A nanobody against archaeal ribosomal protein uL29

The surface this nanobody covers on uL29, an archaeal protein of the large ribosomal subunit, takes in the N-terminal loop, a helical face rich in glutamate, and an arginine on another helix.

Target sequence: MAILHVDEIRDMTAAEREVELEQLETELLNEKAVLAAGGAPENPGRIGELKRTIARVKTIQREEGDFDE

Starting nanobody: QVQLQESGGGLVQAGGSLRLSCAASEHTYRIRLMGWFRQAPGKEREFVAAIMWYVGRTYYADSVKGRFTISRDNAKRTQYLQMSSLKPEDTAVYYCAASETYRGYPDPDEYIYWGQGTQVTVSS

A model of the two together, with the target as the first chain:
């Protein structure tokens, strides 16, 4: 299940994308820590979806010029 | 496991105000969207309002726009629904809900965590 679609990410402001990226990376770190400790993730597909979503956010940040000041 | 608890419901006169609260039982890295739905007797459950949990963007049903305000406090893991200019038509059980995605905010089927509901009654 997709967490965010491209249209939703593009509708965000630069500040909103930064906040969301930070939270996505935090969630991914937590999911990876569960696996490293030998646990089973609640949703096995979520790590993959998190990785794809993070990549989309970073791509759109560059396309929108979020870091251009 | 995330559990949601509503509070703040009650009886209020038309034209009055009421503030609903919904607290989450634990930290929720997966929650992206929180919202409110309501259901009157004999009617379908309807979307009221939603908030993007981290970024704070809000959405409202046309029937409540300008009268209701959704907000949240991430540190307290709590969302709020401030209801003003209440009408008898607002009488319903109000449900707090949460989703792990942002898409489909008016669709109750996209929400996976639900509170038990709190009754709001608006008398004339």
């Amino acid at each position: 299940m997709a967490i965010l679609h491209v249209d939703e990410i593009r509708d965000m402001t630069a500040a909103e994308r930064e906040v969301e990226l930070e939270q996505l990376e935090t969630e991914l770190l937590n999911e990876k820590a569960v696996l490293a400790a030998g646990g089973a993730p609640e949703n096995p597909g979520r790590i993959g979806e998190l990785k794809r979503t993070i990549a989309r956010v970073k791509t759109i940040q560059r396309e929108e010029g979020d870091f251009d000041e | 496991q995330v559990q949601l608890q509503e509070s703040g419901g009650g009886l209020v006169q038309a034209g009055g105000s009421l503030r609903l609260s919904c607290a989450a039982s634990e930290h929720t890295y997966r929650i992206r969207l929180m919202g409110w739905f309501r259901q009157a007797p004999g009617k379908e459950r309807e979307f009221v309002a939603a908030i993007m949990w981290y970024v704070g963007r809000t959405y409202y049903a046309d029937s409540v726009k300008g009268r209701f305000t959704i907000s949240r406090d991430n540190a307290k893991r709590t969302q709020y629904l401030q209801m003003s200019s209440l009408k008898p038509e607002d009488t319903a059980v109000y449900y707090c809900a949460a989703s792990e995605t942002y898409r489909g905010y008016p669709d109750p089927d996209e929400y996976i965590y639900w509170g038990q509901g709190t009754q709001v009654t608006v008398s004339s």

Residues are numbered sequentially along each chain, without an antibody numbering scheme. All structures and effects on binding here are computed, and none is measured. Each variant is made from the template, the best design so far, and its edits carry forward only if it becomes the new template. Edits always refer to the binder.

1. Q: Is the binder predicted to be worse than the template after R30L, R32P, T101D and R103I? A: Yes, it is predicted to bind worse. In CDR1, R30 forms salt bridges with target E31 and E42, and R32 with target E20 and E27. In CDR3, T101 touches target I3 and R103 touches target H5. The variant cannot be placed reliably, so its contacts are unknown. Losing positive charge and adding an aspartate plausibly suits this acidic surface poorly.

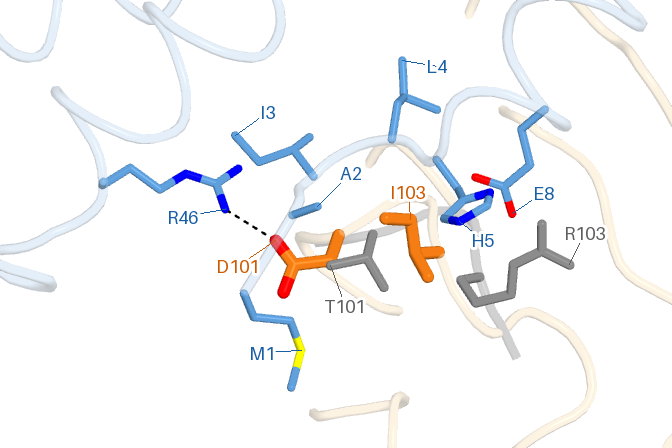
R103I and T101D near target I3, H5 and R46, with old side chains gray, new ones orange and target residues blue. These views use one predicted model apiece and draw its polar contacts as dashes; the text goes by what most predictions agree on, which may be fewer bonds.

2. Q: Is the G104L variant expected to keep, gain or lose binding? A: It is likely to keep it. Neither glycine nor leucine at this CDR3 position makes a lasting contact with the target, which may be why the added bulk changes little.

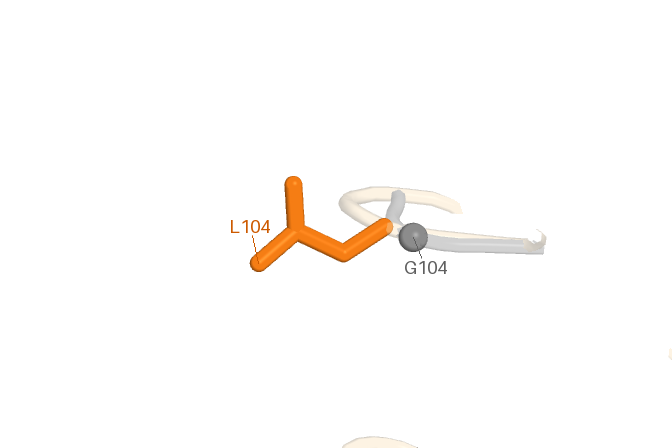
G104L, with no target residue close enough to be drawn.

3. Q: Would the variant with R30Q, R32D and R103K outcompete the template? A: No, it is predicted to lose, and its position on the target is uncertain. Lysine preserves the charge at 103, but glutamine cannot form the salt bridges of R30. Aspartate at 32 puts negative charge where arginine pairs with target E20 and E27, so repulsion may contribute.

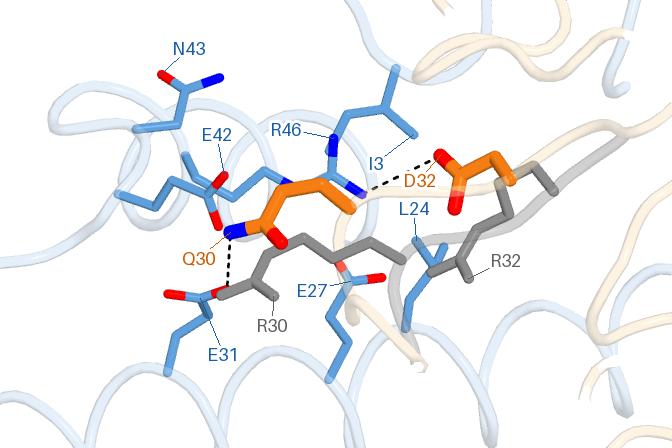
R32D and R30Q near target E27, E31, E42 and R46.

4. Q: Do R32M, R57N and R103T reduce the binder's hold? A: Yes, the predicted hold is reduced, and no dependable binding arrangement emerges. In the template, R57 of CDR2 forms a salt bridge with target E16 and a hydrogen bond to the backbone of target D11. All three replacements are neutral, so lost charge pairing is a reasonable explanation, though the edits cannot be separated.

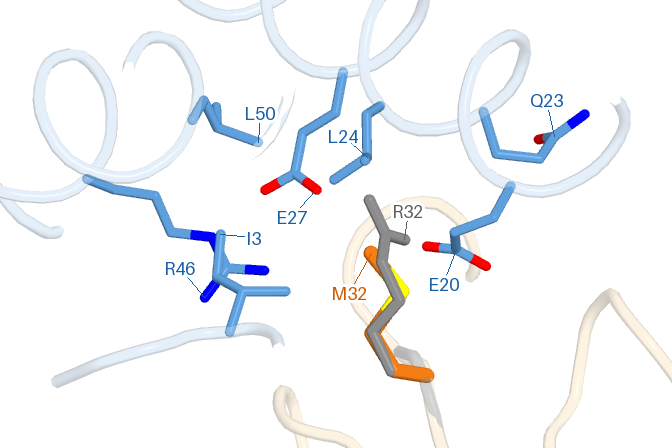
R32M near target I3, E20 and E27, with the variant laid onto the earlier design's pose.

5. Q: Is binding expected to be worse after R32P, V55P, T101S and R103L? A: Yes, it is expected to be worse. The template's V55, in CDR2, rests against target E16, while T101 and R103 meet the target's N-terminal loop. With no reliable placement of the variant, the cause is open. The salt bridges of R32 are no longer possible, and the prolines could also distort their loops.

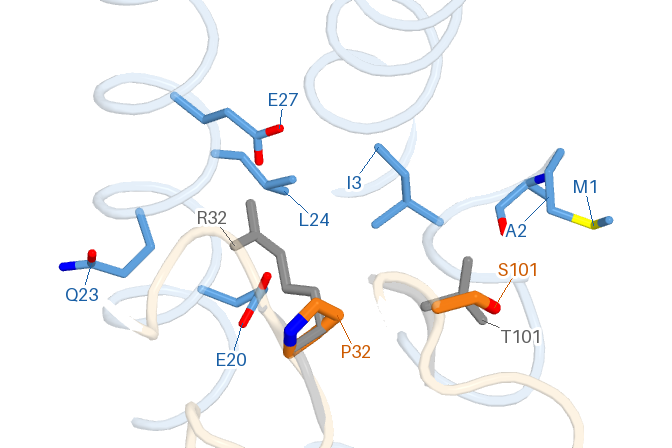
R32P and T101S near target I3, E20 and E27, with the variant laid onto the earlier design's pose.

6. Q: Should the variant with V55K, R57Y and Y102N keep, gain or lose binding? A: It is likely to lose binding, and where it sits is unresolved. In the template, Y102 of CDR3 pairs its backbone with target I3, lies against target L4 and hydrogen-bonds to target E20. Asparagine offers less nonpolar surface, and tyrosine at 57 cannot form a salt bridge with target E16. The new lysine apparently does not compensate.

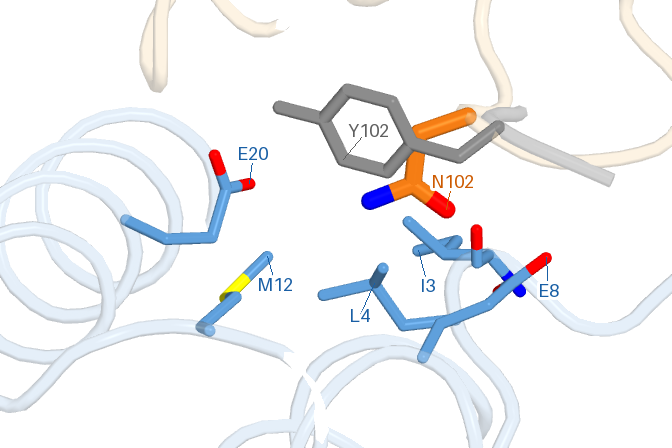
Y102N near target I3, L4 and E20, with the variant laid onto the earlier design's pose.

7. Q: Would the R32V variant outcompete the template? A: No, it is predicted to lose. This edit alone is enough to leave the binder without a trustworthy placement. Arginine touches target I3 and reaches both target E20 and E27, whereas valine is short and uncharged. Position 32 therefore seems to need reach and positive charge, which fits the earlier variants edited there.

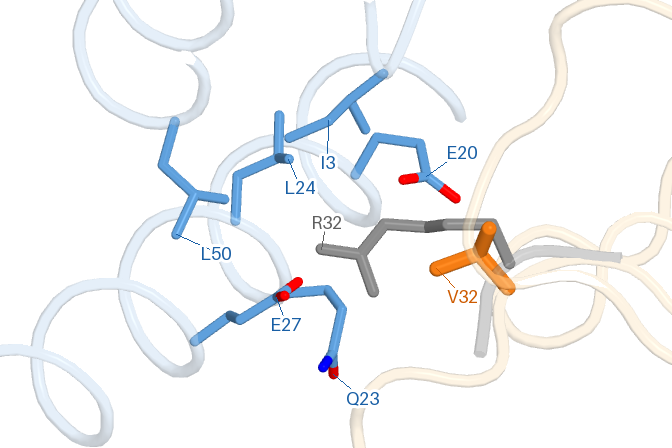
R32V near target I3, E20 and E27.

8. Q: Does Y102M loosen the hold on the target? A: No, the predicted hold is about the same. Methionine keeps the backbone hydrogen bond with target I3 and the contact with target L4, but loses those with target E20. Binder R32 also gains contact with target L24. The tyrosine hydroxyl thus appears dispensable in this template.

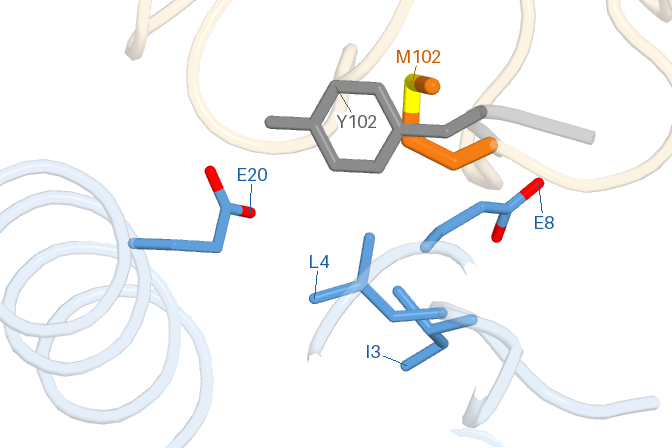
Y102M near target I3, L4 and E20.

9. Q: Does the binder fare worse than the template after Y29L, R30S, Y54F and T101I? A: No, it is predicted to bind far better, and this variant becomes the template. L29 still meets target E27 and N30, and F54 still meets target Q23. S30 gives up the salt bridges with target E31 and E42 but keeps the backbone hydrogen bond to target R46, without placing a positive charge beside it. I101 touches target M1 as well as I3, and binder R103 gains a salt bridge with target D7. Less repulsion and more nonpolar contact may both help, but no edit is isolated.

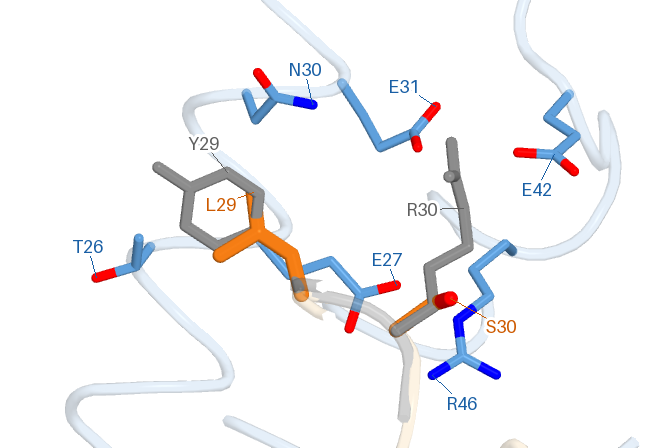
R30S and Y29L near target E27, N30, E31, E42 and R46.

10. Q: Is the variant with H27Q, S30W, F54L and Y102L expected to keep, gain or lose binding? A: It is likely to lose a great deal. Q27, in CDR1, loses a marginal contact with target N30. W30 lies against target Q23, E27 and N30, L54 adds target E20, and L102 leaves E20 while adding target H5 and E8. However, binder residues 30 and E100 both lose their backbone hydrogen bonds to target R46, and binder R103 loses its salt bridge with target D7. The new contacts seem not to repay these polar losses.

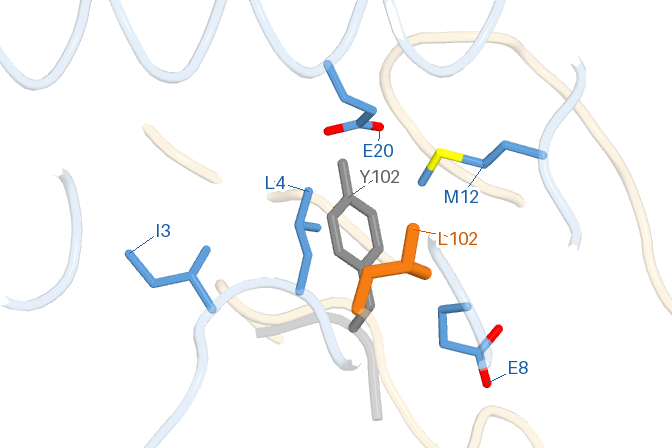
Y102L near target I3, L4, E8 and E20.

11. Q: Would the variant with R32Q, R57K, Y102R and R103S outcompete the template? A: No, it is predicted to lose by a wide margin, and it cannot be placed with confidence. The edits remove the arginines pairing with target E20 and E27 (R32), D11 and E16 (R57), and D7 and E8 (R103), along with the ring against target L4. Lysine at 57 and arginine at 102 supply charge, so its exact location probably matters.

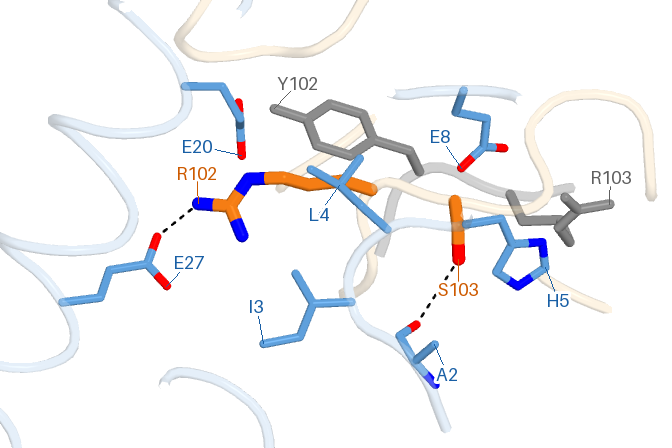
Y102R and R103S near target I3, L4, H5 and E8.

12. Q: Do S30Y, E100D and R103Q weaken the hold? A: Yes, the predicted hold is weaker. Y30 keeps the backbone hydrogen bond to target R46, and D100, in CDR3, keeps both its hydrogen bond and its salt bridge to that residue. Q103 still touches target H5 but loses the salt bridges with target D7 and E8. That is the most visible loss, though the other edits may share the cost.

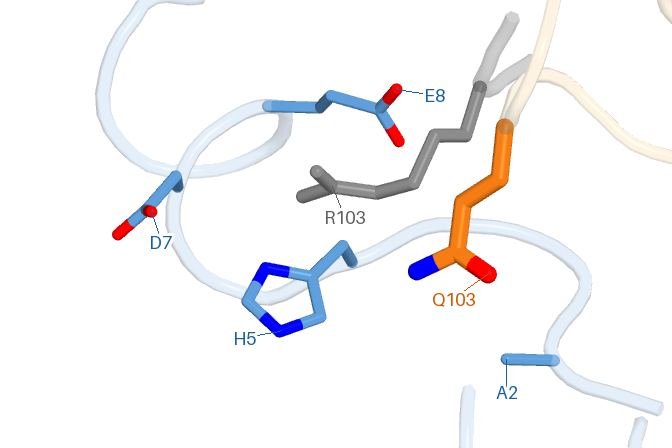
R103Q near target H5, D7 and E8.

13. Q: Is this a worse binder than the template after L29F, V55L and Y102F? A: Yes, by prediction it is worse. F29 trades target E27 for T26. L55 extends from target E16 to M12, V19 and E20. F102 keeps its backbone bond with target I3 but exchanges target L4 and E20 for E8. These mixed changes do not clearly explain the result, especially as methionine at 102 loses the E20 hydrogen bond at no evident cost.

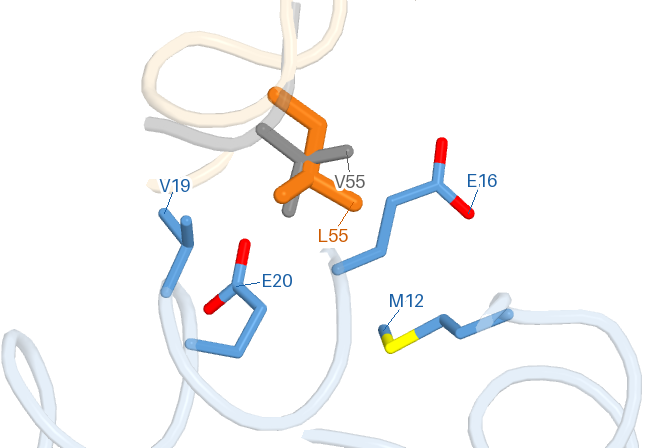
V55L near target M12, E16, V19 and E20.

14. Q: On the current template, is G104L expected to keep, gain or lose binding? A: It is likely to gain binding, and this variant becomes the template. Where glycine has no lasting contact, leucine lies against target D7, E8 and D11 and makes a backbone hydrogen bond to E8. Binder R103 loses its salt bridge with D7 but gains a hydrogen bond to the backbone of target A2, and binder R32 meets target L24. The same edit is neutral in variant 2, so the intervening edits may position CDR3 where leucine can reach the target.

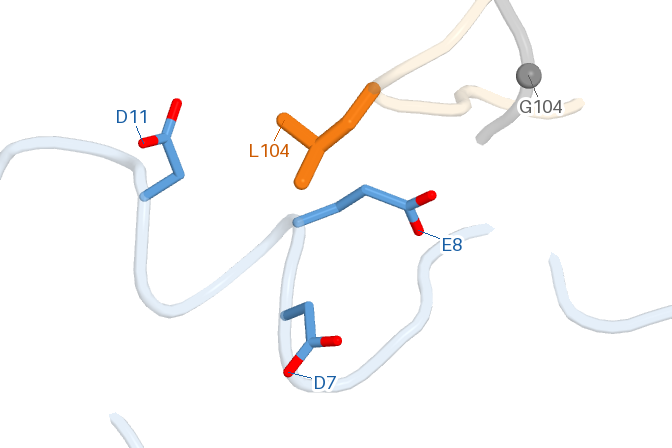
G104L near target D7, E8 and D11, with the old binder laid onto the new pose.

15. Q: Would the variant with S30R, F54Y and I101T outcompete the template? A: No, it is predicted to fall far behind. These edits restore starting residues. R30 regains salt bridges with target E31 and E42 but again sits close to target R46, and binder E100 loses its backbone hydrogen bond to R46. T101 loses target M1, while Y54 still touches target Q23. The result supports these three positions as a group and suggests that added salt bridges need not pay off beside a like charge.

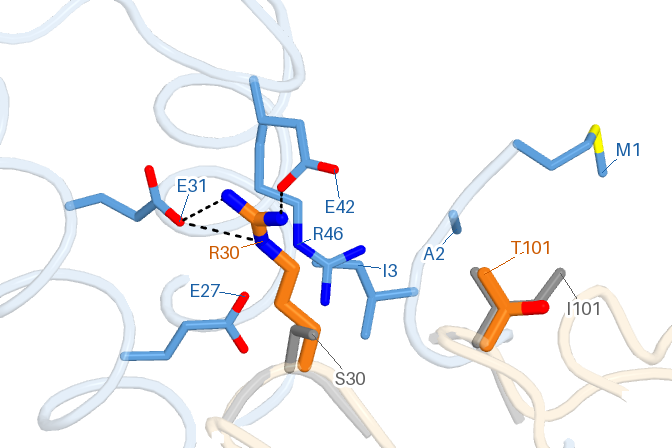
S30R and I101T near target M1, I3, E31, E42 and R46.

16. Q: Do L29Y, S30N and E110I reduce how well the binder holds on? A: No, the predicted hold becomes firmer, and this variant becomes the template. Y29 touches target E27 and N30, where leucine by now reaches only the latter. Binder N30 keeps the backbone hydrogen bond to target R46. Elsewhere, binder E100 gains a hydrogen bond to target N43, binder Y102 meets target M12, and binder R103 loses its salt bridge with target E8. Position 110, in CDR3, has no lasting contact either way, though removing its negative charge may help near an acidic target. Credit belongs to the set.

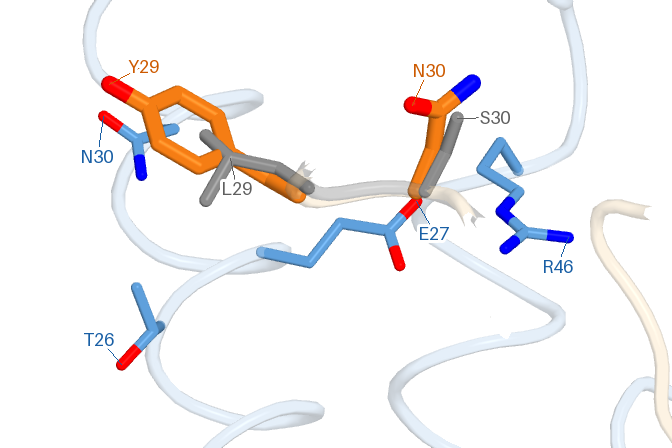
L29Y and S30N near target E27, N30 and R46.

17. Q: Is the binder worse than the template after R103I? A: Yes, it is predicted to bind far worse. Arginine touches target H5 and hydrogen-bonds to the backbone of target A2 and I3. Isoleucine lies along target A2 through H5 but has no side-chain hydrogen-bond donor. Binder E100 also loses its salt bridge with target R46, binder Y102 leaves target E8, and binder L104 leaves target D7. The arginine seems to anchor CDR3 in a way that nonpolar contact cannot replace.

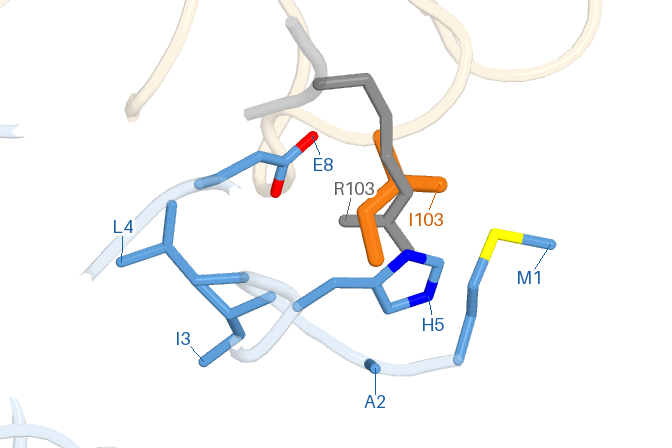
R103I near target A2, I3, L4 and H5.

The best design overall is variant 16, which differs from the start by R30N, Y54F, T101I, G104L and E110I. It is predicted to bind far better than the start, with a confidently modelled interface.

Final nanobody: QVQLQESGGGLVQAGGSLRLSCAASEHTYNIRLMGWFRQAPGKEREFVAAIMWFVGRTYYADSVKGRFTISRDNAKRTQYLQMSSLKPEDTAVYYCAASEIYRLYPDPDIYIYWGQGTQVTVSS

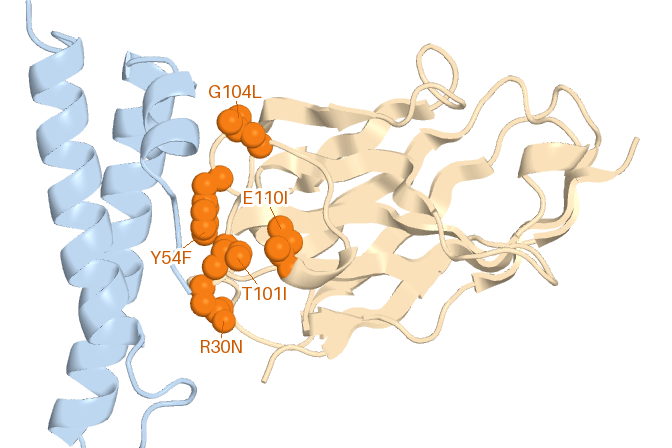
The final complex, with the target pale blue, the binder pale orange and side chains that differ from the start as orange spheres.

For this target, the predictions favor arginine at binder position 32, pairing with target E20 and E27, and at 103, bonding to the target's N-terminal backbone. Each has the support of a single-edit variant. Binder R57, facing target D11 and E16, and binder E100, facing target R46, also carry the modelled interface, though they are edited only in combination.

Along the target's N-terminal loop and the helix after it, the predictions favor isoleucine at binder position 101, tyrosine at 102 (methionine is tolerated in the starting design), and leucine at 104 once the other edits are in place. On the helical face, the best design has Y29, F54 and V55. Position 30 does best with a small, neutral, polar residue that keeps the backbone bond to target R46. The predictions argue against replacing R32 or R103, against arginine or bulky rings at 30 (tested only alongside other edits), and against trading well-placed hydrogen bonds for broader nonpolar contact.